Nanobody swaps against a KTSC domain-containing protein

The nanobody covers a mostly helical surface on its target, a KTSC domain-containing protein from Comamonadaceae. Alanines and a methionine lie there among glutamates and histidines.

Target sequence: MPRQFTAPAALSDKPYVAIQAINVESNQVATIGYDAATKTLALTFTRGPGHVYHYPNVEPELHAEFMAAESKGKFFGEHIKPLPFDKFPARTNATTRSGGEATA

Starting nanobody: EVQLVESGGGLVQPGGSLTLSCAASGFTVSSYSMAWYRQAPGKKRELVAAIFQNGQTIYMDSVKGRFTISRDNAKNSVYLQMNSLRAEDTAVYYCARLPTSSTGKRSWGQGTLVTVSS

The two are predicted to dock like this:
Amino acid sequence: MPRQFTAPAALSDKPYVAIQAINVESNQVATIGYDAATKTLALTFTRGPGHVYHYPNVEPELHAEFMAAESKGKFFGEHIKPLPFDKFPARTNATTRSGGEATA
Amino acid sequence: EVQLVESGGGLVQPGGSLTLSCAASGFTVSSYSMAWYRQAPGKKRELVAAIFQNGQTIYMDSVKGRFTISRDNAKNSVYLQMNSLRAEDTAVYYCARLPTSSTGKRSWGQGTLVTVSS
Repeated sequence: MPRQFTAPAALSDKPYVAIQAINVESNQVATIGYDAATKTLALTFTRGPGHVYHYPNVEPELHAEFMAAESKGKFFGEHIKPLPFDKFPARTNATTRSGGEATA
Repeated sequence: EVQLVESGGGLVQPGGSLTLSCAASGFTVSSYSMAWYRQAPGKKRELVAAIFQNGQTIYMDSVKGRFTISRDNAKNSVYLQMNSLRAEDTAVYYCARLPTSSTGKRSWGQGTLVTVSS
């Protein structure tokens, strides 16, 4: 089998539970969020359709190290990318309300 | 030499408040992400709160709304304001400088004891 393409992971059919995220400075990672009660890390990326990735079973210490890392992309590739995840469609809890109104 | 010196620990009743201070030397606190950890007897040292270089903060779930991390760049110090203290907050509290690379090490202070007991 050629290595040039692996089919993208399917979107999860699990219920989506939003996790509040913040913008970060990175060429690869757009937002990082973390829910300490469920130990779930939430990421979006700067490229692609804006899918939200939830990584379960992430300890708070790993989240803090990720946030502190000088290169979020390198940290992601080394420590987060190998972990299991659930993928969800693009979402915003804080639907953009400015500007347009409403939401545009 | 990097040094972190915690102070402000003590005995307090449940519902009370304390402010922990961490004086840093050998580096500028605003150039790094800083954190408070705690270790109760017989337990692993765990993250309590962090303040990142860009000023953003995170908290462990059980302390959200009760604890506030902050820094004062002029005094080169980091603080943890602890309100509504509970018995389960009893621990040695450590200030740490977080590494910026995946292979770096945290720098730790020697800790300050907080005891919450009636």

All structures and binding outcomes here are computed, not measured. Residues are numbered sequentially along each chain, without an antibody numbering scheme.

Initially, the binder's framework Leu47 rests against target Pro60, Glu61 and Ala64. In CDR2, Phe52 covers target Ala64, Met67 and Ala68, while CDR3 reaches target Glu65, Ala68, Glu70, Glu78 and His79. Each step makes swaps in the parent sequence, meaning the best binder so far.

Step 1. Would p.Thr57Lys/p.Arg106Lys make the binder better?

Prediction: Probably not; it looks far worse. In the parent sequence, Thr57 in CDR2 has no stable contact, while Arg106 in CDR3 forms a salt bridge with target Glu65. Lysine keeps that positive charge, yet the variant cannot be placed reliably on the target, and neither swap can be blamed alone.

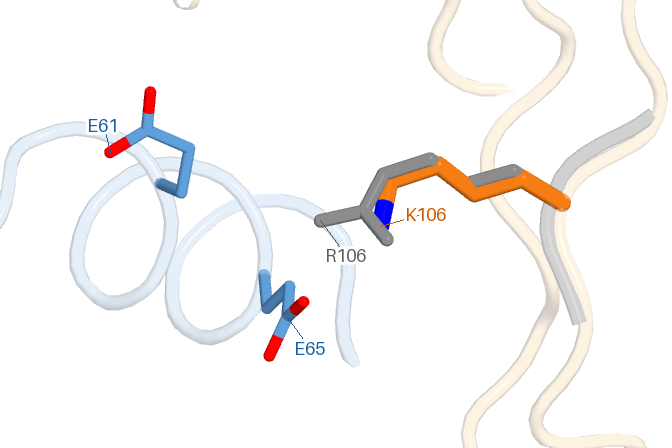
Binder p.Arg106Lys is overlaid on the parent pose, with the old side chain gray, the new one orange, and target Glu61 and Glu65 blue. Only one of the repeated predictions is pictured each time, with dashes for its possible hydrogen bonds; only those that persist from model to model count as bonds in the text.

Step 2. Would p.Arg106Pro bind better or worse than the parent sequence?

Prediction: Better, and the swap is carried forward. Proline gives up the salt bridge and only grazes target Glu65. However, binder Leu98 gains contact with target Ala64, and binder Ser102 settles against target Phe75, trading its packing against target His79 for a backbone hydrogen bond. Proline restricts the backbone, so it may favor a loop shape that fits better.

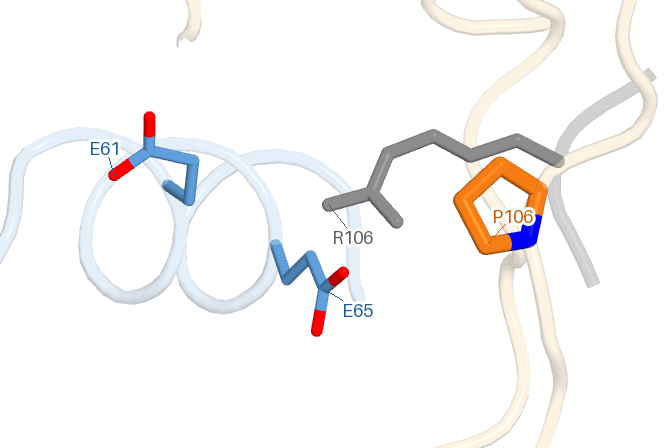
Binder p.Arg106Pro is shown with target Glu61 and Glu65.

Step 3. Does p.Thr100Arg push affinity up or down?

Prediction: Up, so it joins the parent sequence. This CDR3 position keeps its backbone-to-backbone hydrogen bond with target Glu70, and arginine adds packing and a salt bridge to the same residue. A long, positive side chain seems well suited to this acidic spot on a target loop.

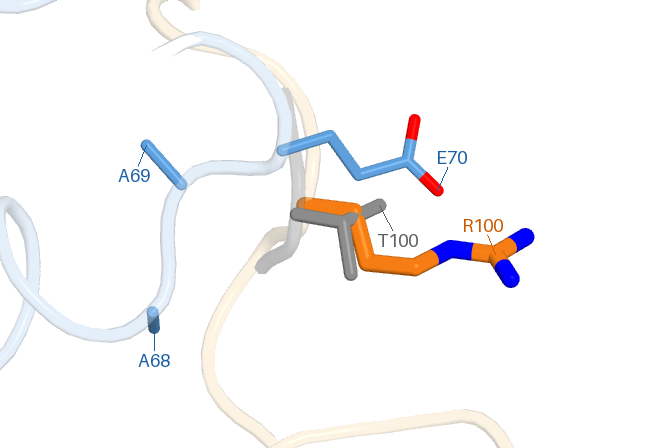
Binder p.Thr100Arg is shown with target Ala68, Ala69 and Glu70.

Step 4. Is the p.Ser33Phe variant the better binder?

Prediction: No, it is far worse. Ser33 in CDR1 sits against target Ala68, and with phenylalanine there is no dependable bound arrangement. The helix probably lies too close to admit an aromatic ring.

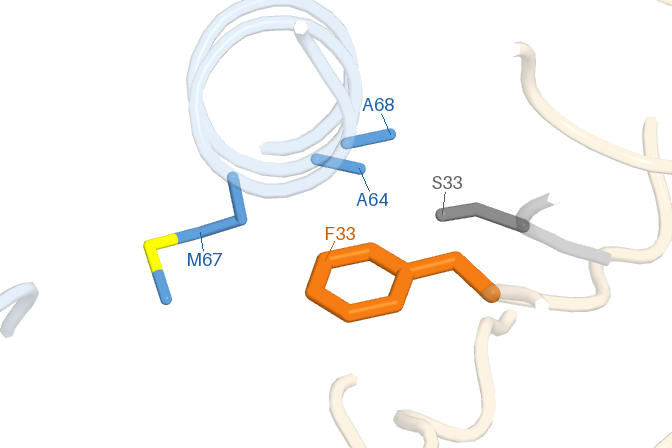
Binder p.Ser33Phe is shown with target Ala64, Met67 and Ala68.

Step 5. Does p.Ser33Met reduce affinity?

Prediction: Yes, greatly. Replacing the serine beside target Ala68 again leaves the binder's placement uncertain. Methionine is flexible and could suit a nonpolar patch, so the likely obstacle is its size.

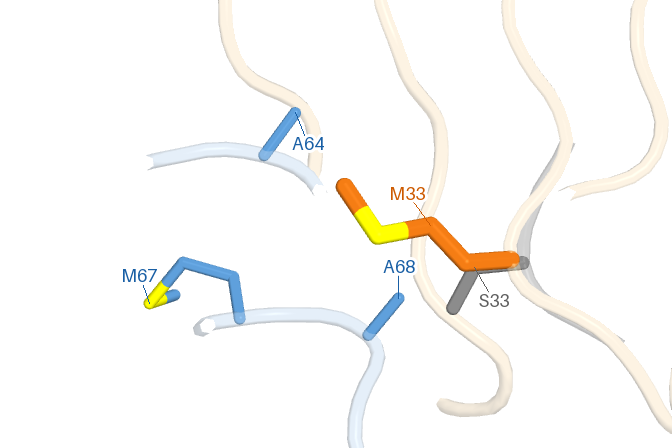
Binder p.Ser33Met is overlaid on the parent pose with target Ala64, Met67 and Ala68.

Step 6. Would p.Ser33Ile/p.Leu98Met improve the binder?

Prediction: Probably not; it looks much worse. Both original residues touch target Ala68, and Leu98 in CDR3 also meets target Ala64. No convincing complex emerges. Branched isoleucine may crowd the helix, although the methionine could contribute too.

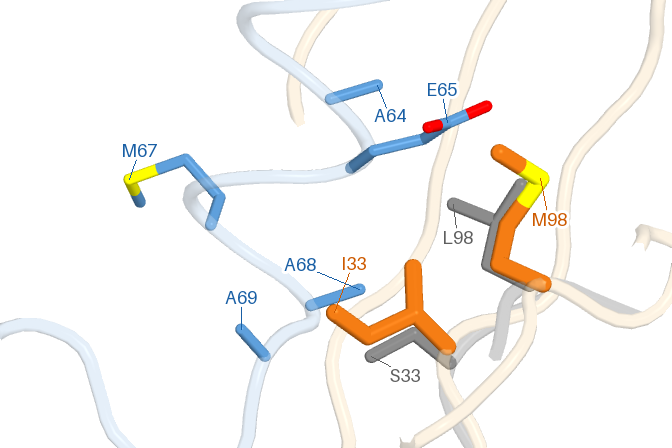
Binder p.Ser33Ile/p.Leu98Met is overlaid on the parent pose with target Ala64, Met67 and Ala68.

Step 7. Would p.Ser102Asp bind better or worse than the parent sequence?

Prediction: Far worse. Ser102 in CDR3 lies against target Phe75 and hydrogen-bonds to target Glu78 and His79. The variant's contacts are unresolved, but aspartate would plausibly repel Glu78 while removing a hydroxyl that can donate a hydrogen bond.

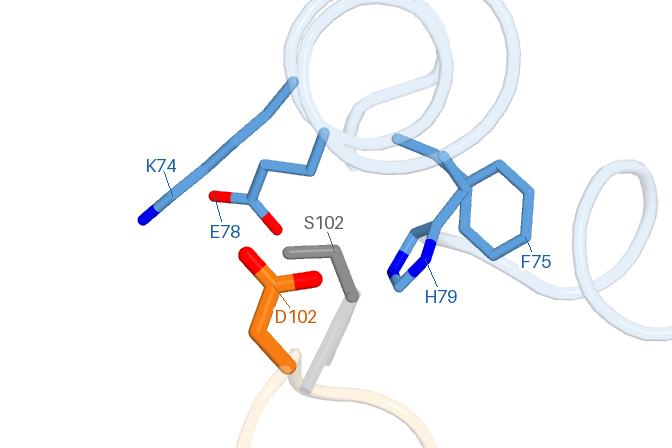
Binder p.Ser102Asp is overlaid on the parent pose with target Phe75, Glu78 and His79.

Step 8. Which way does p.Phe52Ile/p.Ser102Arg move affinity?

Prediction: Sharply down. The swaps remove the ring covering target Ala64, Met67 and Ala68 and the serine bonded to target Glu78, leaving no trustworthy placement. Lost nonpolar packing, crowding by arginine, or both could be responsible.

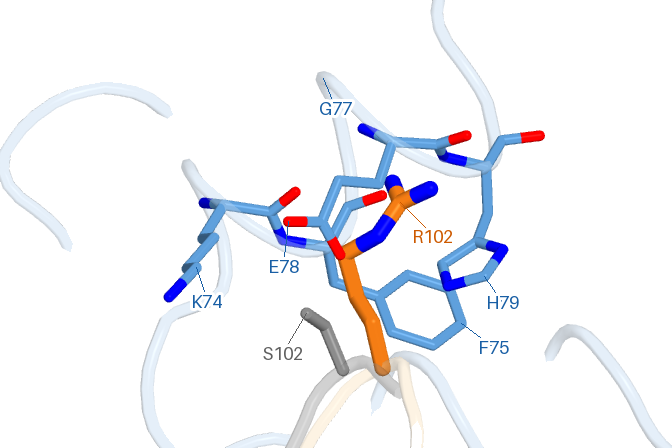
Binder p.Ser102Arg is overlaid on the parent pose with target Phe75, Glu78 and His79.

Step 9. Is p.Ser33Asn/p.Arg100Gly the better binder here?

Prediction: No, it is much worse, and how it would sit is unclear. Asparagine adds bulk beside target Ala68, while glycine cannot form the salt bridge to target Glu70 and may loosen CDR3. Their effects cannot be separated.

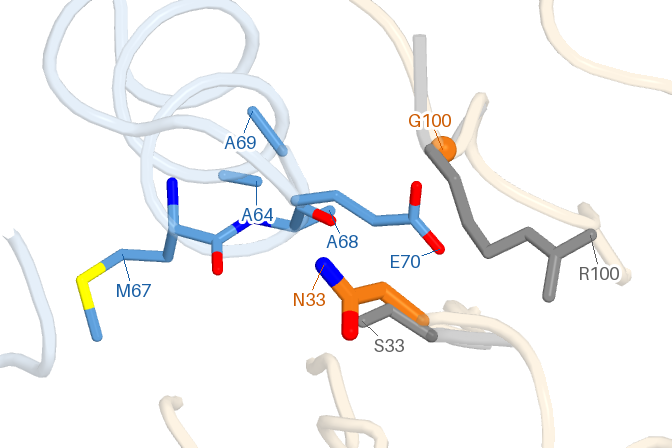
Binder p.Ser33Asn/p.Arg100Gly is overlaid on the parent pose with target Met67, Ala68 and Glu70.

Step 10. Does p.Pro99Phe weaken binding?

Prediction: Yes, severely. Pro99 in CDR3 only brushes target Ala68 and Ala69, and phenylalanine keeps just a faint contact with Ala68. These contacts do not explain so large a loss; the proline may support the loop's shape.

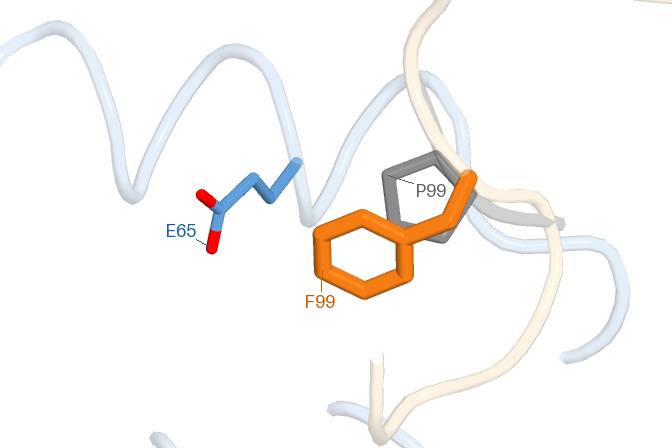
Binder p.Pro99Phe is shown with target Glu65.

Step 11. Would p.Arg100His make the binder better?

Prediction: Probably not; it looks far worse. The backbone hydrogen bond, packing and salt bridge with target Glu70 all disappear, histidine finds no lasting partner, and the binder shifts position. Shorter and mostly uncharged, histidine appears a poor substitute for arginine here.

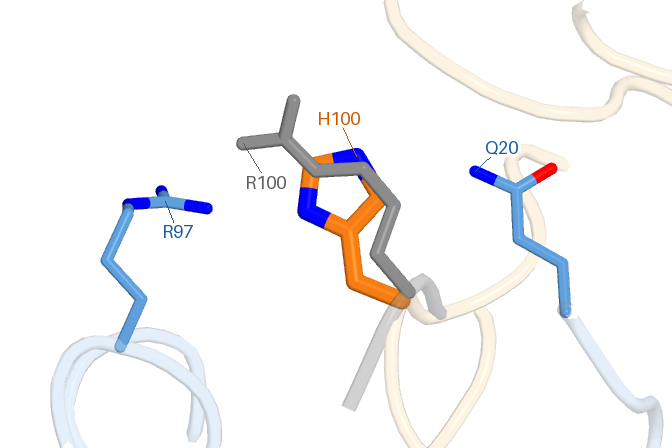
Binder p.Arg100His is shown with target Gln20 and Arg97, with the old binder overlaid on the new pose.

Step 12. Would p.Ser102Lys bind better or worse than the parent sequence?

Prediction: Much worse. A positive charge might seem a good exchange for serine's hydrogen bond to target Glu78, but no reliable complex results. Since aspartate also fares badly, size and hydrogen-bond geometry probably matter more than matching charge.

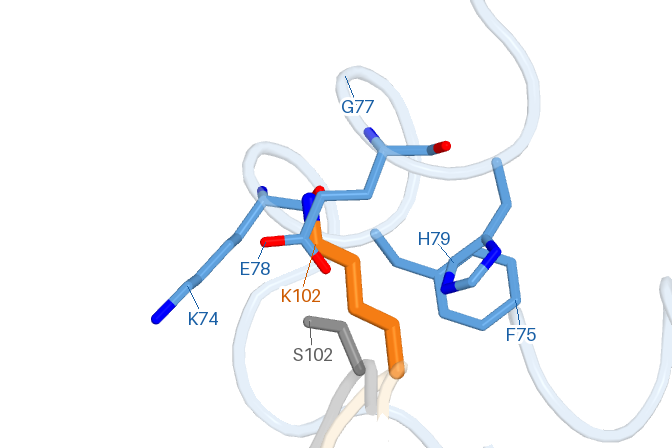
Binder p.Ser102Lys is overlaid on the parent pose with target Lys74, Phe75 and Glu78.

Step 13. Does p.Ser102Thr send affinity up or down?

Prediction: Neither, it seems, so serine stays. Threonine preserves the contact with target Phe75, the hydrogen bond to Glu78 and the backbone hydrogen bond to His79. It also touches target Lys74, to no evident benefit. The shared hydroxyl likely explains the tolerance.

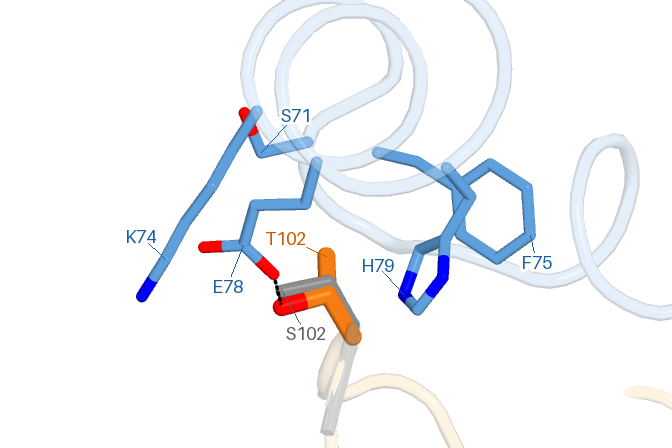
Binder p.Ser102Thr is shown with target Lys74, Phe75, Glu78 and His79.

Step 14. Is the p.Ser102Ile variant the stronger binder?

Prediction: No, it is far weaker. Isoleucine leans against target Lys74, Glu78 and His79 but loses serine's hydrogen bonds and its contact with target Phe75. Binder Leu47 also loses contact with target Ala64. Isoleucine branches as threonine does, so the missing hydroxyl or extra bulk is the likely cause.

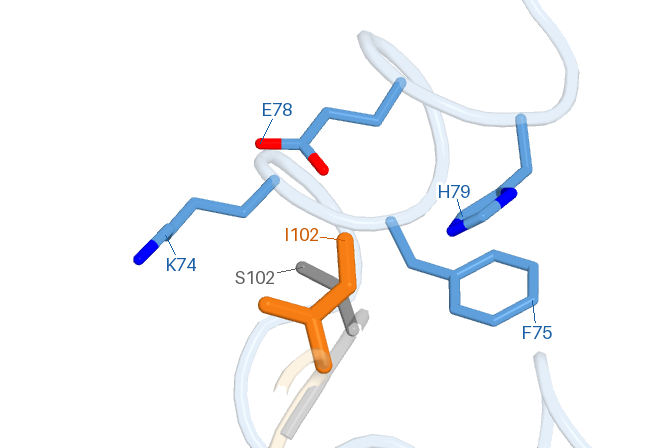
Binder p.Ser102Ile is shown with target Lys74, Phe75, Glu78 and His79.

Step 15. Does p.Ser33Gly/p.Thr103Ser reduce affinity?

Prediction: No, it raises it, and both swaps are kept. Glycine only skims target Ala68, while position 103 in CDR3 remains in marginal contact with target Glu78. In CDR2, Gln53 gains a hydrogen bond to the backbone of target Ala68, and Gln56 meets target Ile22, as it does in the starting design. Binder Arg100 loses its packing against target Glu70. Removing the side chain at 33 may let CDR2 settle closer, but neither swap is tested alone.

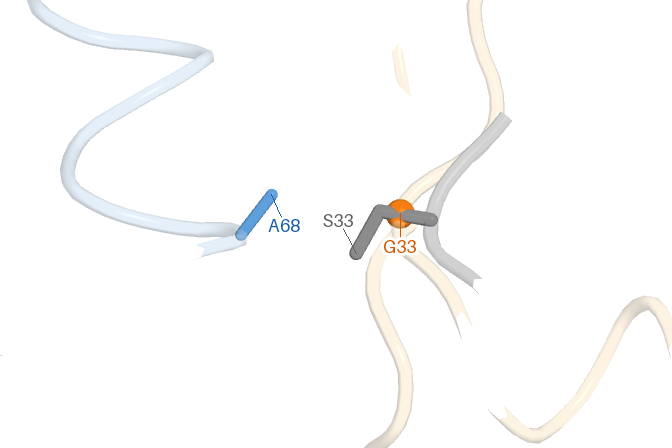
Binder p.Ser33Gly is shown with target Ala68.

Step 16. Would p.Gly33Met improve the binder?

Prediction: Probably not; it looks much worse. Glycine's light touch on target Ala68 gives way to an uncertain placement. Methionine thus fares badly in both backgrounds, again suggesting too little room.

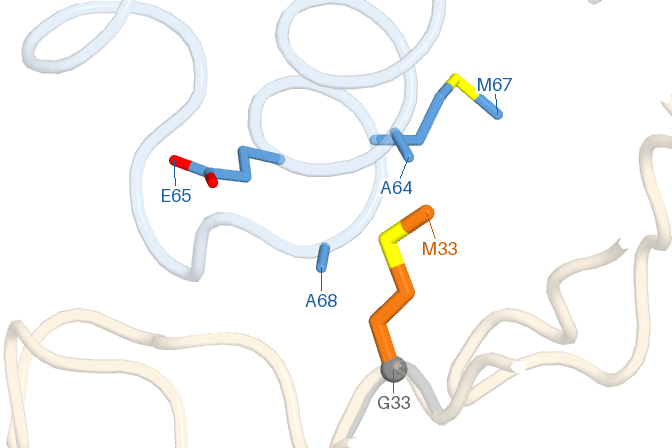
Binder p.Gly33Met is overlaid on the parent pose with target Ala64, Met67 and Ala68.

Step 17. Would p.Gly33Ile/p.Leu98Phe bind better or worse than the parent sequence?

Prediction: Far worse, with no well-defined complex. Both swaps enlarge residues facing target Ala68 and may hold the binder off the helix. Bulk at 33 could suffice, so the effect of phenylalanine at 98 remains open.

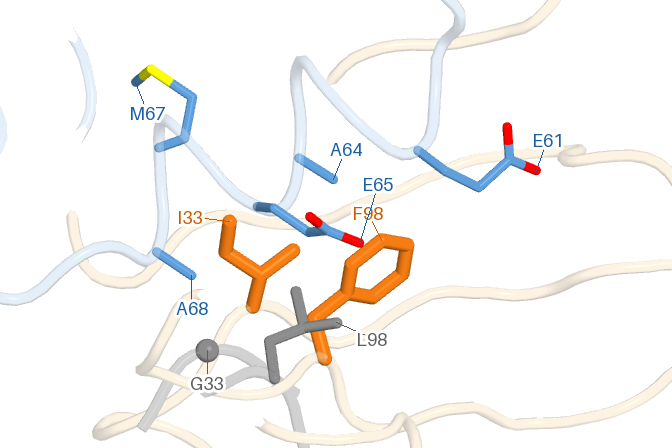
Binder p.Gly33Ile/p.Leu98Phe is shown with target Ala64, Glu65, Met67 and Ala68.

Step 18. Does p.Leu98Asp/p.Ser102Asn push affinity up or down?

Prediction: Steeply down, and the new contacts cannot be assigned. Aspartate puts a charge where leucine covers target Ala64 and Ala68, while asparagine may be too large to reproduce serine's bond to target Glu78. Either swap could account for the loss.

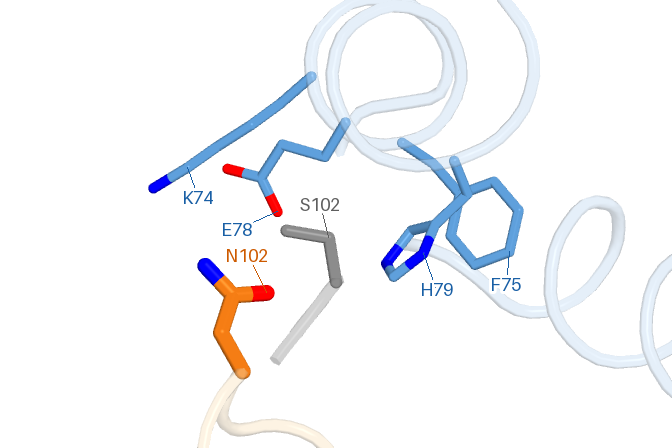
Binder p.Ser102Asn is overlaid on the parent pose with target Phe75, Glu78 and His79.

The best design overall comes from step 15 and carries p.Ser33Gly/p.Thr100Arg/p.Thr103Ser/p.Arg106Pro. It is predicted to bind far better than the starting nanobody, with a confidently modelled interface.

Final nanobody: EVQLVESGGGLVQPGGSLTLSCAASGFTVSSYGMAWYRQAPGKKRELVAAIFQNGQTIYMDSVKGRFTISRDNAKNSVYLQMNSLRAEDTAVYYCARLPRSSSGKPSWGQGTLVTVSS

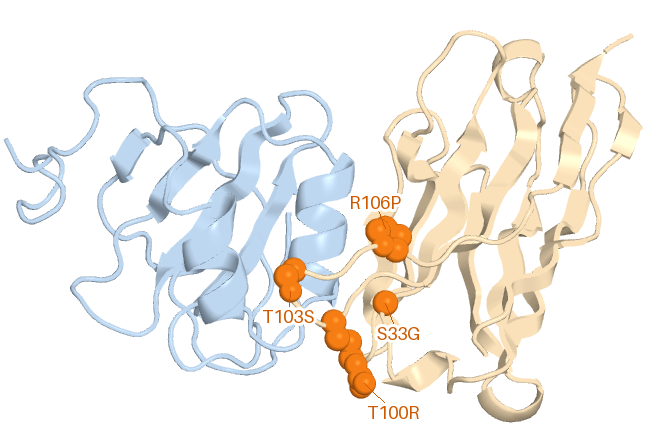
The whole final complex shows the target in pale blue, the binder in pale orange, and side chains that differ from the start as orange spheres.

The predictions favor close nonpolar coverage of the target helix around Ala64 and Ala68, supplied by binder Leu47, Phe52, Ile58 and Leu98, although none of these is varied alone. Around them, binder Tyr37 meets target Glu61, binder Gln56 meets target Ile22, and binder Gln53 bonds to the helix backbone. Position 33 is best kept tiny, as glycine or serine.

In CDR3, they favor arginine at 100, backbone-bonded to target Glu70, and a small hydroxyl side chain at 102, serine or threonine, for target Glu78. Prolines at 99 and 106 are preferred despite scant contact, perhaps because they shape the loop. The computed outcomes argue against bulk at 33, phenylalanine at 99, histidine at 100, and charged or large nonpolar side chains at 102.